# Designing a nanobody against FilI

A phenylalanine in a surface loop marks the site on FilI, a methanogenesis regulatory histidine kinase from Methanothrix harundinacea, where this nanobody is modelled to sit.

Target sequence: RDRLLSASAAASYSLLVNYDIDQIIIDVLQLLGEAVEADRAYIFENQTVDGEVLMSQRYEWTKGEVEPQINNPVLQSLPYHPDSSTFYEIISRGRPYVGLVKDLPESERAYLAPQGIVSILIVPIFVEDRLWGFIGFDDCHRERFWSNGEISVLQVAAGSIGGAFIR

Starting nanobody: DVQLVESGGGLVQPGGSLRLSCAASGFTFSRYAVGWFRQAPGKEREFIGAISYSGGSTYYAVSEKGRFTISRDNSKNTLYLQMNSLRPEDTAVYYCAASRYWTDYYEYDYWGQGTLVTVSS

Predicted structure:
């Protein structure tokens, strides 16, 4: 817990003092991903096209030999499927989304399972009270329990990331 | 009708052991993570630990490590809590609960009525 708190504080400071947003975001993902011992950490950005909200992966950090997904075309302009899944409803209200991939709806399993993801945590990122996107963390090896303490700290970090995107 | 019914509570001496059971009905037990909570008189409800859908993973609150064991039997729709080396501080009403999510961040979806455990000499 203390390691994650320290990582979140370091990430927030880095976001405040640096202006190269793309490189800083990658460094922040590494810092947070290592602190929670995740296999991947990433950021998706939302875009609205003809009234439909779509998500696209913009940044990624991977641990060691874990297969990167940054160039996976399935993860670009991906719909949320709000009529068949509660994912958008949950994160648009500011709540984290936690799941074991095997138990998620088919609309999400279809793109998560091929990435080798076993357990996933999603924390929304808001910019000016709009759901800008989210930060995510994958465990590719275990049915990882995501504790309230970890999630709460990562929610603060997501707020700092959202603040950096305003600038 | 969804039901979670705890049993096995009672009076036990310090240092003793007790096994609690939680019988589930009215929902697909194997699709839920299940866990144990307790509430001592005058205190807030406390998370003890949980076990994943298949029983393949367990998580215990730091304060309870080493003395309590959570297990489940999906063929019997039953959750168990084995408590060893009981102390007077363990006196509480013990609740089982079920959640669709493998976390302690969300409130659990279904709750039992509780069973009283009293540890006293």
């Amino acid at each position: 817990r203390d390691r994650l708190l320290s990582a979140s504080a370091a990430a927030s400071y880095s976001l405040l003092v640096n202006y190269d947003i793309d490189q800083i975001i990658i460094d922040v993902l590494q810092l947070l991903g290592e602190a929670v011992e995740a296999d991947r950490a990433y950021i998706f950005e939302n875009q609205t096209v003809d009234g439909e909200v779509l998500m696209s992966q913009r940044y990624e950090w991977t641990k060691g030999e874990v297969e990167p997904q940054i160039n996976n075309p399935v993860l670009q302009s991906l719909p949320y499927h709000p009529d068949s899944s509660t994912f958008y409803e949950i994160i648009s209200r500011g709540r984290p989304y936690v799941g074991l991939v095997k138990d998620l709806p088919e609309s999400e399993r279809a793109y998560l399972a091929p990435q080798g993801i076993v357990s996933i945590l999603i924390v929304p990122i808001f910019v000016e009270d709009r759901l800008w996107g989210f930060i995510g963390f994958d465990d590719c090896h275990r049915e990882r329990f995501w504790s309230n303490g970890e999630i709460s700290v990562l929610q603060v970090a997501a707020g700092s990331i959202g603040g950096a995107f305003i600038r | 009708d969804v039901q979670l019914v705890e049993s096995g509570g009672g009076l036990v001496q310090p240092g003793g052991s007790l096994r609690l059971s939680c019988a589930a009905s009215g929902f697909t037990f194997s699709r839920y993570a299940v866990g144990w909570f307790r509430q001592a008189p005058g205190k807030e409800r406390e998370f003890i630990g949980a076990i994943s859908y298949s029983g393949g993973s367990t998580y215990y609150a730091v304060s309870e490590k080493g003395r309590f064991t959570i297990s489940r039997d999906n063929s019997k729709n039953t959750l168990y809590l084995q408590m060893n080396s009981l102390r007077p501080e363990d006196t509480a009403v013990y609740y089982c609960a079920a959640s669709r999510y493998w976390t302690d961040y969300y409130e659990y979806d279904y709750w039992g009525q509780g069973t009283l455990v009293t540890v006293s000499s």

All structures, and all verdicts on whether binding rises, falls or holds, are computed rather than measured. Residues are numbered sequentially along each chain, not by an antibody scheme.

At the start, binder Phe47, Tyr59, Trp102 and Asp104 gather around target Phe145, while CDR3 residues 102–106 supply hydrogen bonds, mostly to the target's backbone. Each step modifies the parent, meaning the best design so far.

## Step 1: Y53T/S57Y/E107D

In the computational model, does Y53T/S57Y/E107D tighten or loosen the complex? It tightens it greatly, and this variant becomes the parent.

In CDR2, Tyr53 rests against target Leu100, whereas the smaller Thr53 hydrogen-bonds to target Lys102 and Asp103. Binder Ser57 only grazes target Glu143, but Tyr57 lies along Arg142, Glu143 and Arg144. Position 107 in CDR3 has no lasting contact either way. Binder Ser54 gains a hydrogen bond to Glu143, and Trp102 to the Arg144 backbone. Better polar pairing with this charged patch may explain the gain, though no substitution is tested alone.

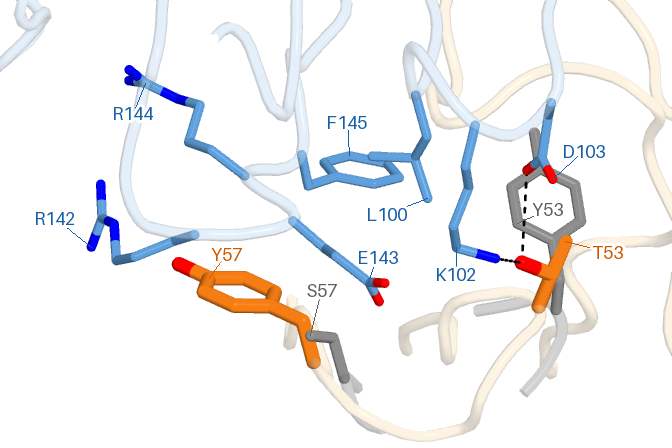
Y53T and S57Y near target Leu100, Lys102, Asp103 and Arg142–Phe145, with old side chains gray, new ones orange and target residues blue. The close-ups each come from a single predicted structure, whose polar contacts are dashed; the description keeps to bonds found in a majority of the models.

## Step 2: A50Y/S54E

What's A50Y/S54E likely to do to binding? It is predicted to diminish it sharply, so the parent stays.

In the parent's CDR2, Ala50 brushes target Phe145 and Ser54 hydrogen-bonds to target Glu143. The variant cannot be placed reliably, so its contacts are unknown. Tyrosine may crowd Phe145, and glutamate may repel Glu143.

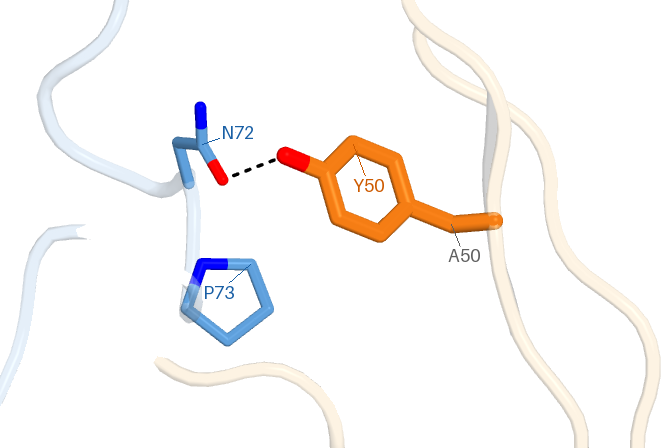
A50Y, with the old binder laid onto the new pose, near target Asn72 and Pro73.

## Step 3: A50L/T53R/S54Q

Any binding benefit from A50L/T53R/S54Q? None: it is a large predicted liability and is dropped.

These CDR2 substitutions enlarge the residues facing target Phe145, Lys102/Asp103 and Glu143, respectively. No dependable complex emerges. The longer side chains perhaps cannot fit where alanine and the short hydrogen-bonding residues do.

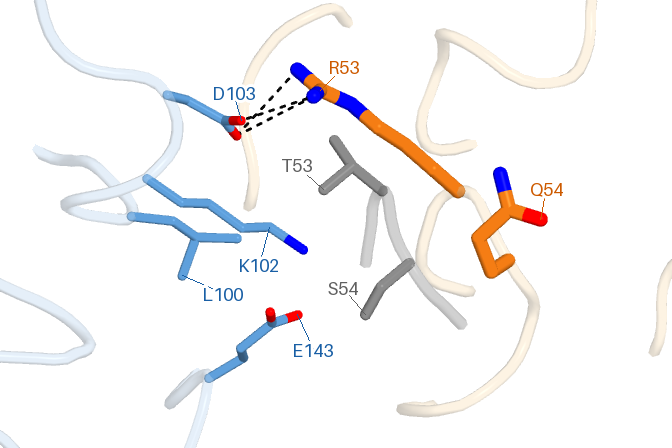
T53R and S54Q with target Leu100, Lys102, Asp103 and Glu143.

## Step 4: Y57S/Y101H/D109E

Does the Y57S/Y101H/D109E variant hold on to the target more tightly? Seemingly not; its modelled grip stays similar, and the parent is kept.

Binder Ser57 trades the tyrosine's broad packing for a hydrogen bond to target Glu143. Binder Ser54 switches from Glu143 to Lys102, replacing Thr53 there, and Trp102 loses its bond to the Arg144 backbone. In CDR3, position 101 still skims target Val98 and position 109 has no stable partner. The ring at 57 thus appears dispensable.

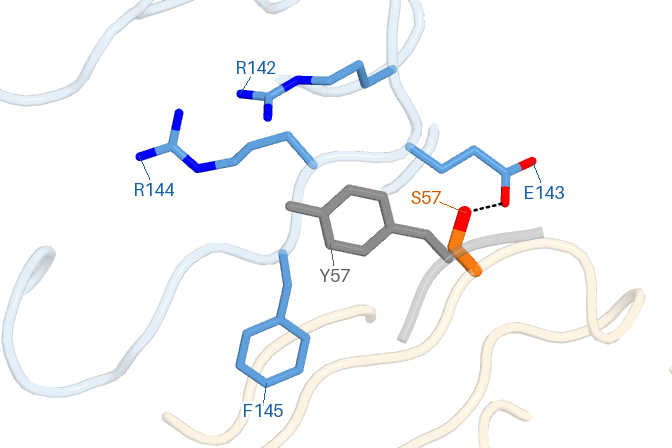
Y57S beside target Arg142, Glu143, Arg144 and Phe145.

## Step 5: Y57S/S99T/Y108F

If you tried Y57S/S99T/Y108F, what outcome for binding would you anticipate? A steep decline is predicted, and the parent stands.

Binder Tyr57, which covers target Arg142–Arg144, is removed again, while CDR3's Ser99 and Tyr108 have no persistent target contact to lose. The variant's placement is too uncertain for contacts to explain the decline.

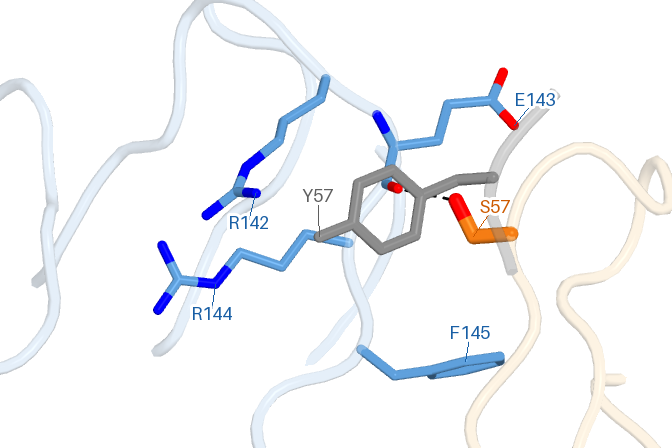
Y57S with the target loop from Arg142 to Phe145.

## Step 6: Y57S/R100T/Y108F

Is Y57S/R100T/Y108F expected to keep, gain or lose binding? It is expected to gain, and becomes the parent.

Binder Ser57 touches only Glu143 of the target, and Ser54 again leaves Glu143 to take over Lys102 from Thr53. CDR3 positions 100 and 108 have no lasting contact before or after, so the interface offers no clear explanation. Step 5 differs only in carrying S99T instead of R100T, suggesting that Thr99 hurts, Thr100 helps, or both, perhaps through loop shape.

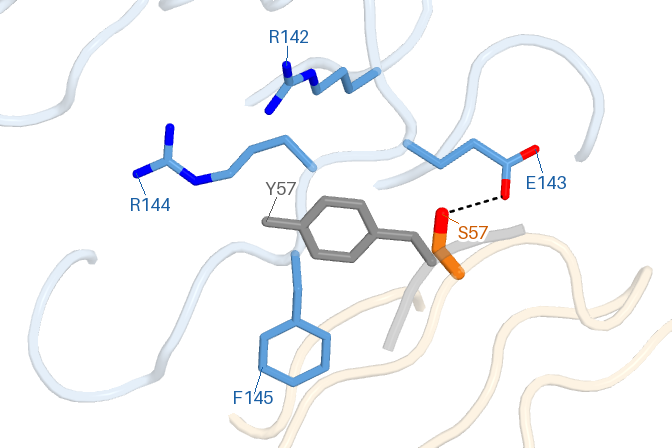
Y57S next to target Glu143 and its neighbours Arg142, Arg144 and Phe145.

## Step 7: V62D/T100K

Does V62D/T100K tighten or loosen the modelled complex? Neither; it is about the same, so the parent remains.

Framework position 62 and CDR3 position 100 make no stable target contact in either form. Binder Tyr101 gains packing against target Ile90 and Val98, without evident net benefit.

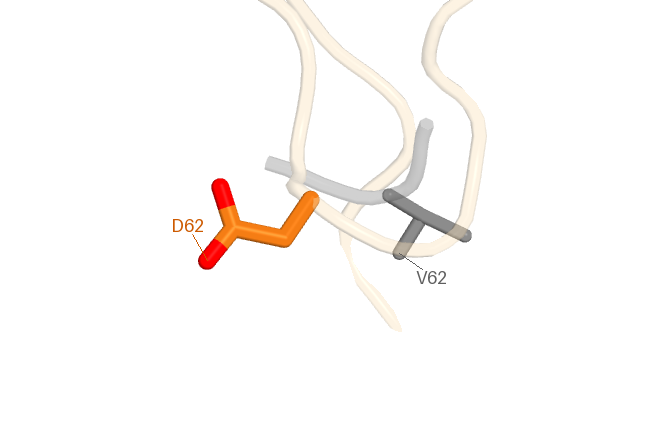
V62D, with no target residue close enough to be drawn.

## Step 8: S52T/T100R/F108Y

What's S52T/T100R/F108Y likely to do to binding? The prediction is weaker binding, and the variant is set aside.

In CDR2, Thr52 keeps serine's hydrogen bond to target Glu143 and adds contact with target Leu100, but binder Trp102 loses its bond to the Glu143 backbone. The other substitutions reverse part of step 6 without engaging the target. Either the added methyl group or those reversions could be responsible.

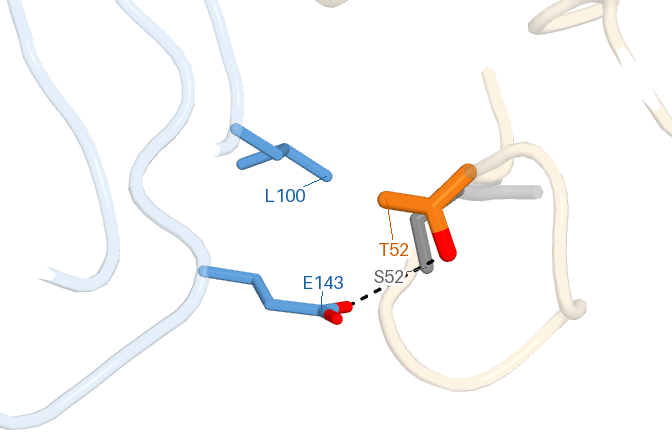
S52T with target Leu100 and Glu143.

## Step 9: A33H/V34M/T100K

Any binding benefit from A33H/V34M/T100K? Yes, a predicted benefit, making this the new parent.

In CDR1, Ala33 has no steady partner, whereas His33 reaches target Asp103 with a hydrogen bond; position 34 stays out of contact. Binder Lys100 now just reaches Asp103 too. Binder Asp104 gains packing against target Ser147, and Tyr106 a bond to the Val98 backbone, while Ser52 releases Glu143 and Thr53 releases Asp103.

A hydrogen-bond donor and a nearby positive charge plausibly suit the acidic Asp103. T100K brings no gain alongside V62D in step 7, which hints at a role for the CDR1 pair.

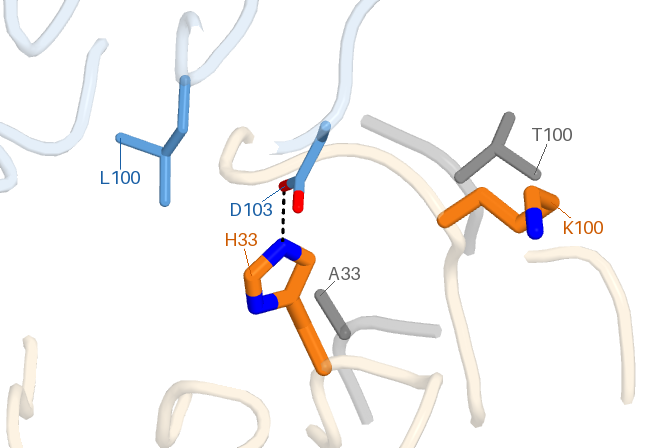
A33H and T100K near target Leu100 and Asp103.

## Step 10: V62D/D107E/F108Y

Does the V62D/D107E/F108Y variant hold on more tightly? Seemingly not; its computed grip is similar, and the parent is retained.

None of these positions engages the target steadily, before or after. Binder His33 and Ala50 gain packing against target Asp103 and Phe145, respectively, while Tyr106 slips off target Arg95.

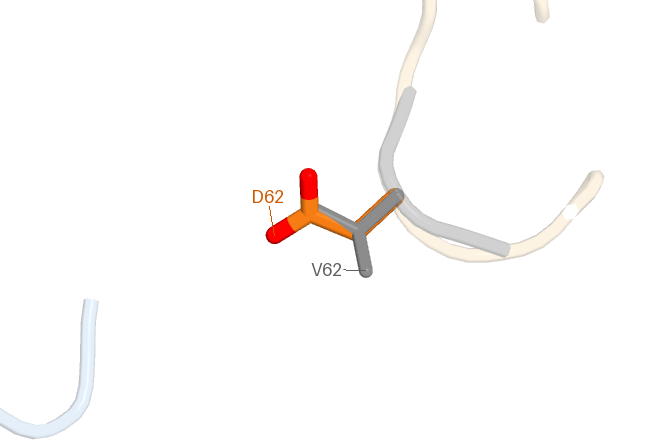
V62D in the framework, with no target residue near enough to show.

## Step 11: G35S/D107E/F108Y

What would you anticipate for binding from G35S/D107E/F108Y? Essentially no predicted change, so the parent carries on.

Position 35 in CDR1, like 107 and 108, lacks a lasting target contact with either residue. Binder Ala50 settles against target Phe145 and Tyr106 against target Pro96, to no apparent advantage.

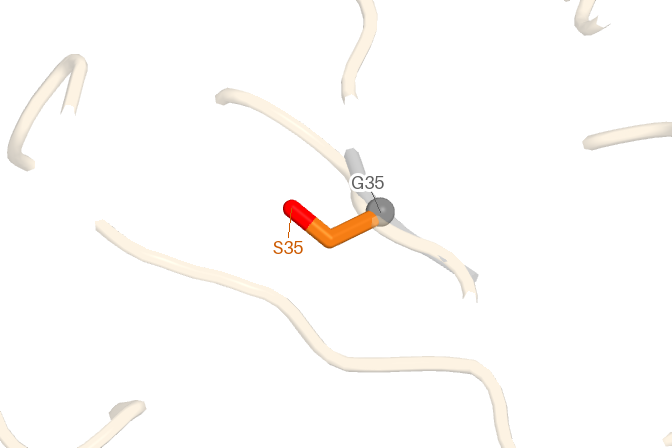
G35S, with no target residue within drawing distance.

## Step 12: Y59D

Is the Y59D variant expected to keep, gain or lose binding? It is expected to lose a great deal, and is not kept.

CDR2's Tyr59 lies against target Phe145. Asp59 still touches it, but a small charged group is probably a poor replacement for an aromatic ring beside this hydrophobic side chain. Binder His33 and Ser57 also lose their bonds to target Asp103 and Glu143, and Asp104 its packing against Asn148. New contacts, including a bond from binder Ser52 to Glu143, evidently do not compensate.

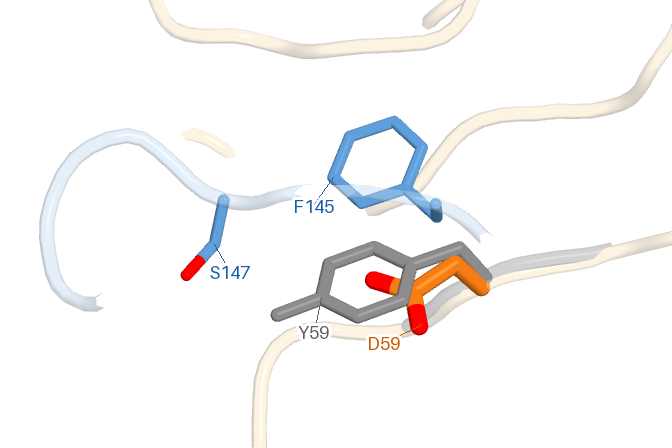
Y59D beside target Phe145 and Ser147.

## Step 13: A50S/D107E/F108Y

In the model, does A50S/D107E/F108Y tighten or loosen the complex? It loosens it greatly, leaving the parent in place.

Binder Ser50, like alanine, only grazes target Phe145, as Tyr108 now does; position 107 stays clear. Hydrogen bonds from binder His33 to Asp103 and Trp102 to the Glu143 backbone disappear, although Ser52 and Thr53 regain bonds to Glu143 and Asp103. Since D107E/F108Y is tolerated in steps 10 and 11, A50S is the likeliest cause, perhaps because a hydroxyl is unwelcome beside Phe145.

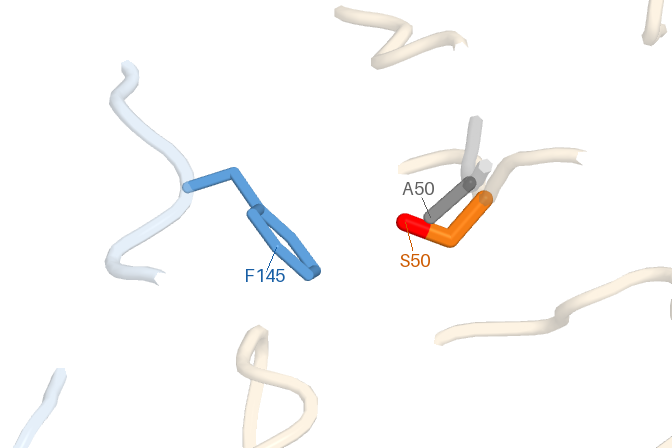
A50S next to target Phe145.

## Step 14: T103M/Y105N

What's T103M/Y105N likely to do to binding? It is predicted to diminish it severely, and is discarded.

In the parent's CDR3, Thr103 touches target Val98 and hydrogen-bonds to the Trp146 backbone. Binder Tyr105 nestles among target Pro96, Asn148, Ile151 and Gln155, bonding to the last. The variant yields no trustworthy arrangement. Methionine lacks threonine's hydroxyl and asparagine lacks tyrosine's ring, and either loss could matter.

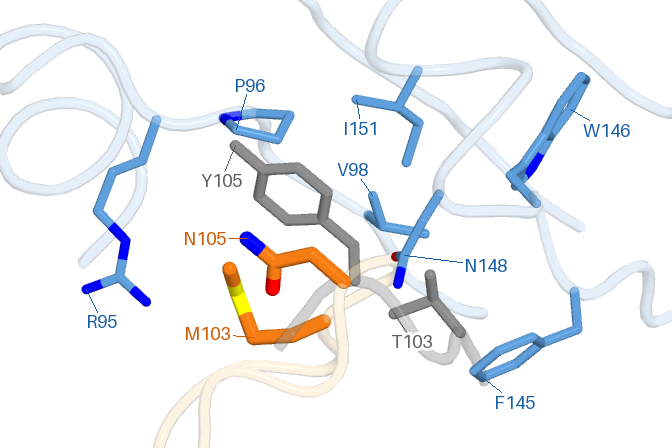
T103M and Y105N among target Pro96, Val98, Trp146, Asn148 and Ile151.

## What the target wants

The best design comes from step 9 and is predicted to bind far better than the start. It carries A33H/V34M/Y53T/R100K/E107D/Y108F.

Final sequence: DVQLVESGGGLVQPGGSLRLSCAASGFTFSRYHMGWFRQAPGKEREFIGAISTSGGSTYYAVSEKGRFTISRDNSKNTLYLQMNSLRPEDTAVYYCAASKYWTDYYDFDYWGQGTLVTVSS

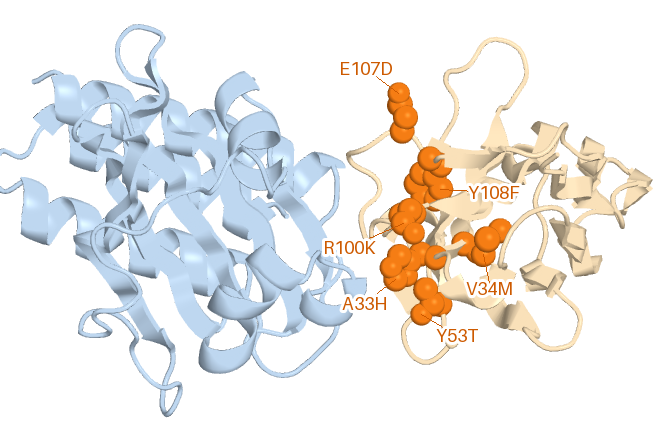
The whole final complex, with the target pale blue, the binder pale orange and side chains that differ from the start as orange spheres.

The predictions favor an aromatic surround for target Phe145, formed by binder Phe47, Tyr59 and Trp102, of which only Tyr59 is tested alone. They also favor keeping CDR3's Trp102, Thr103, Asp104 and Tyr106 bonded to the target backbone, with Tyr105 reaching Gln155. At the charged edge, the favored design offers His33 and Lys100 to target Asp103, offers Ser57 to Glu143, and keeps positions 52–54 short and polar.

They disfavor aspartate at binder position 59. With less certainty, because the substitutions come in groups, they also argue against bulky or polar replacements for Ala50, long side chains at 53 and 54, threonine at 99, and giving up Thr103 and Tyr105 together.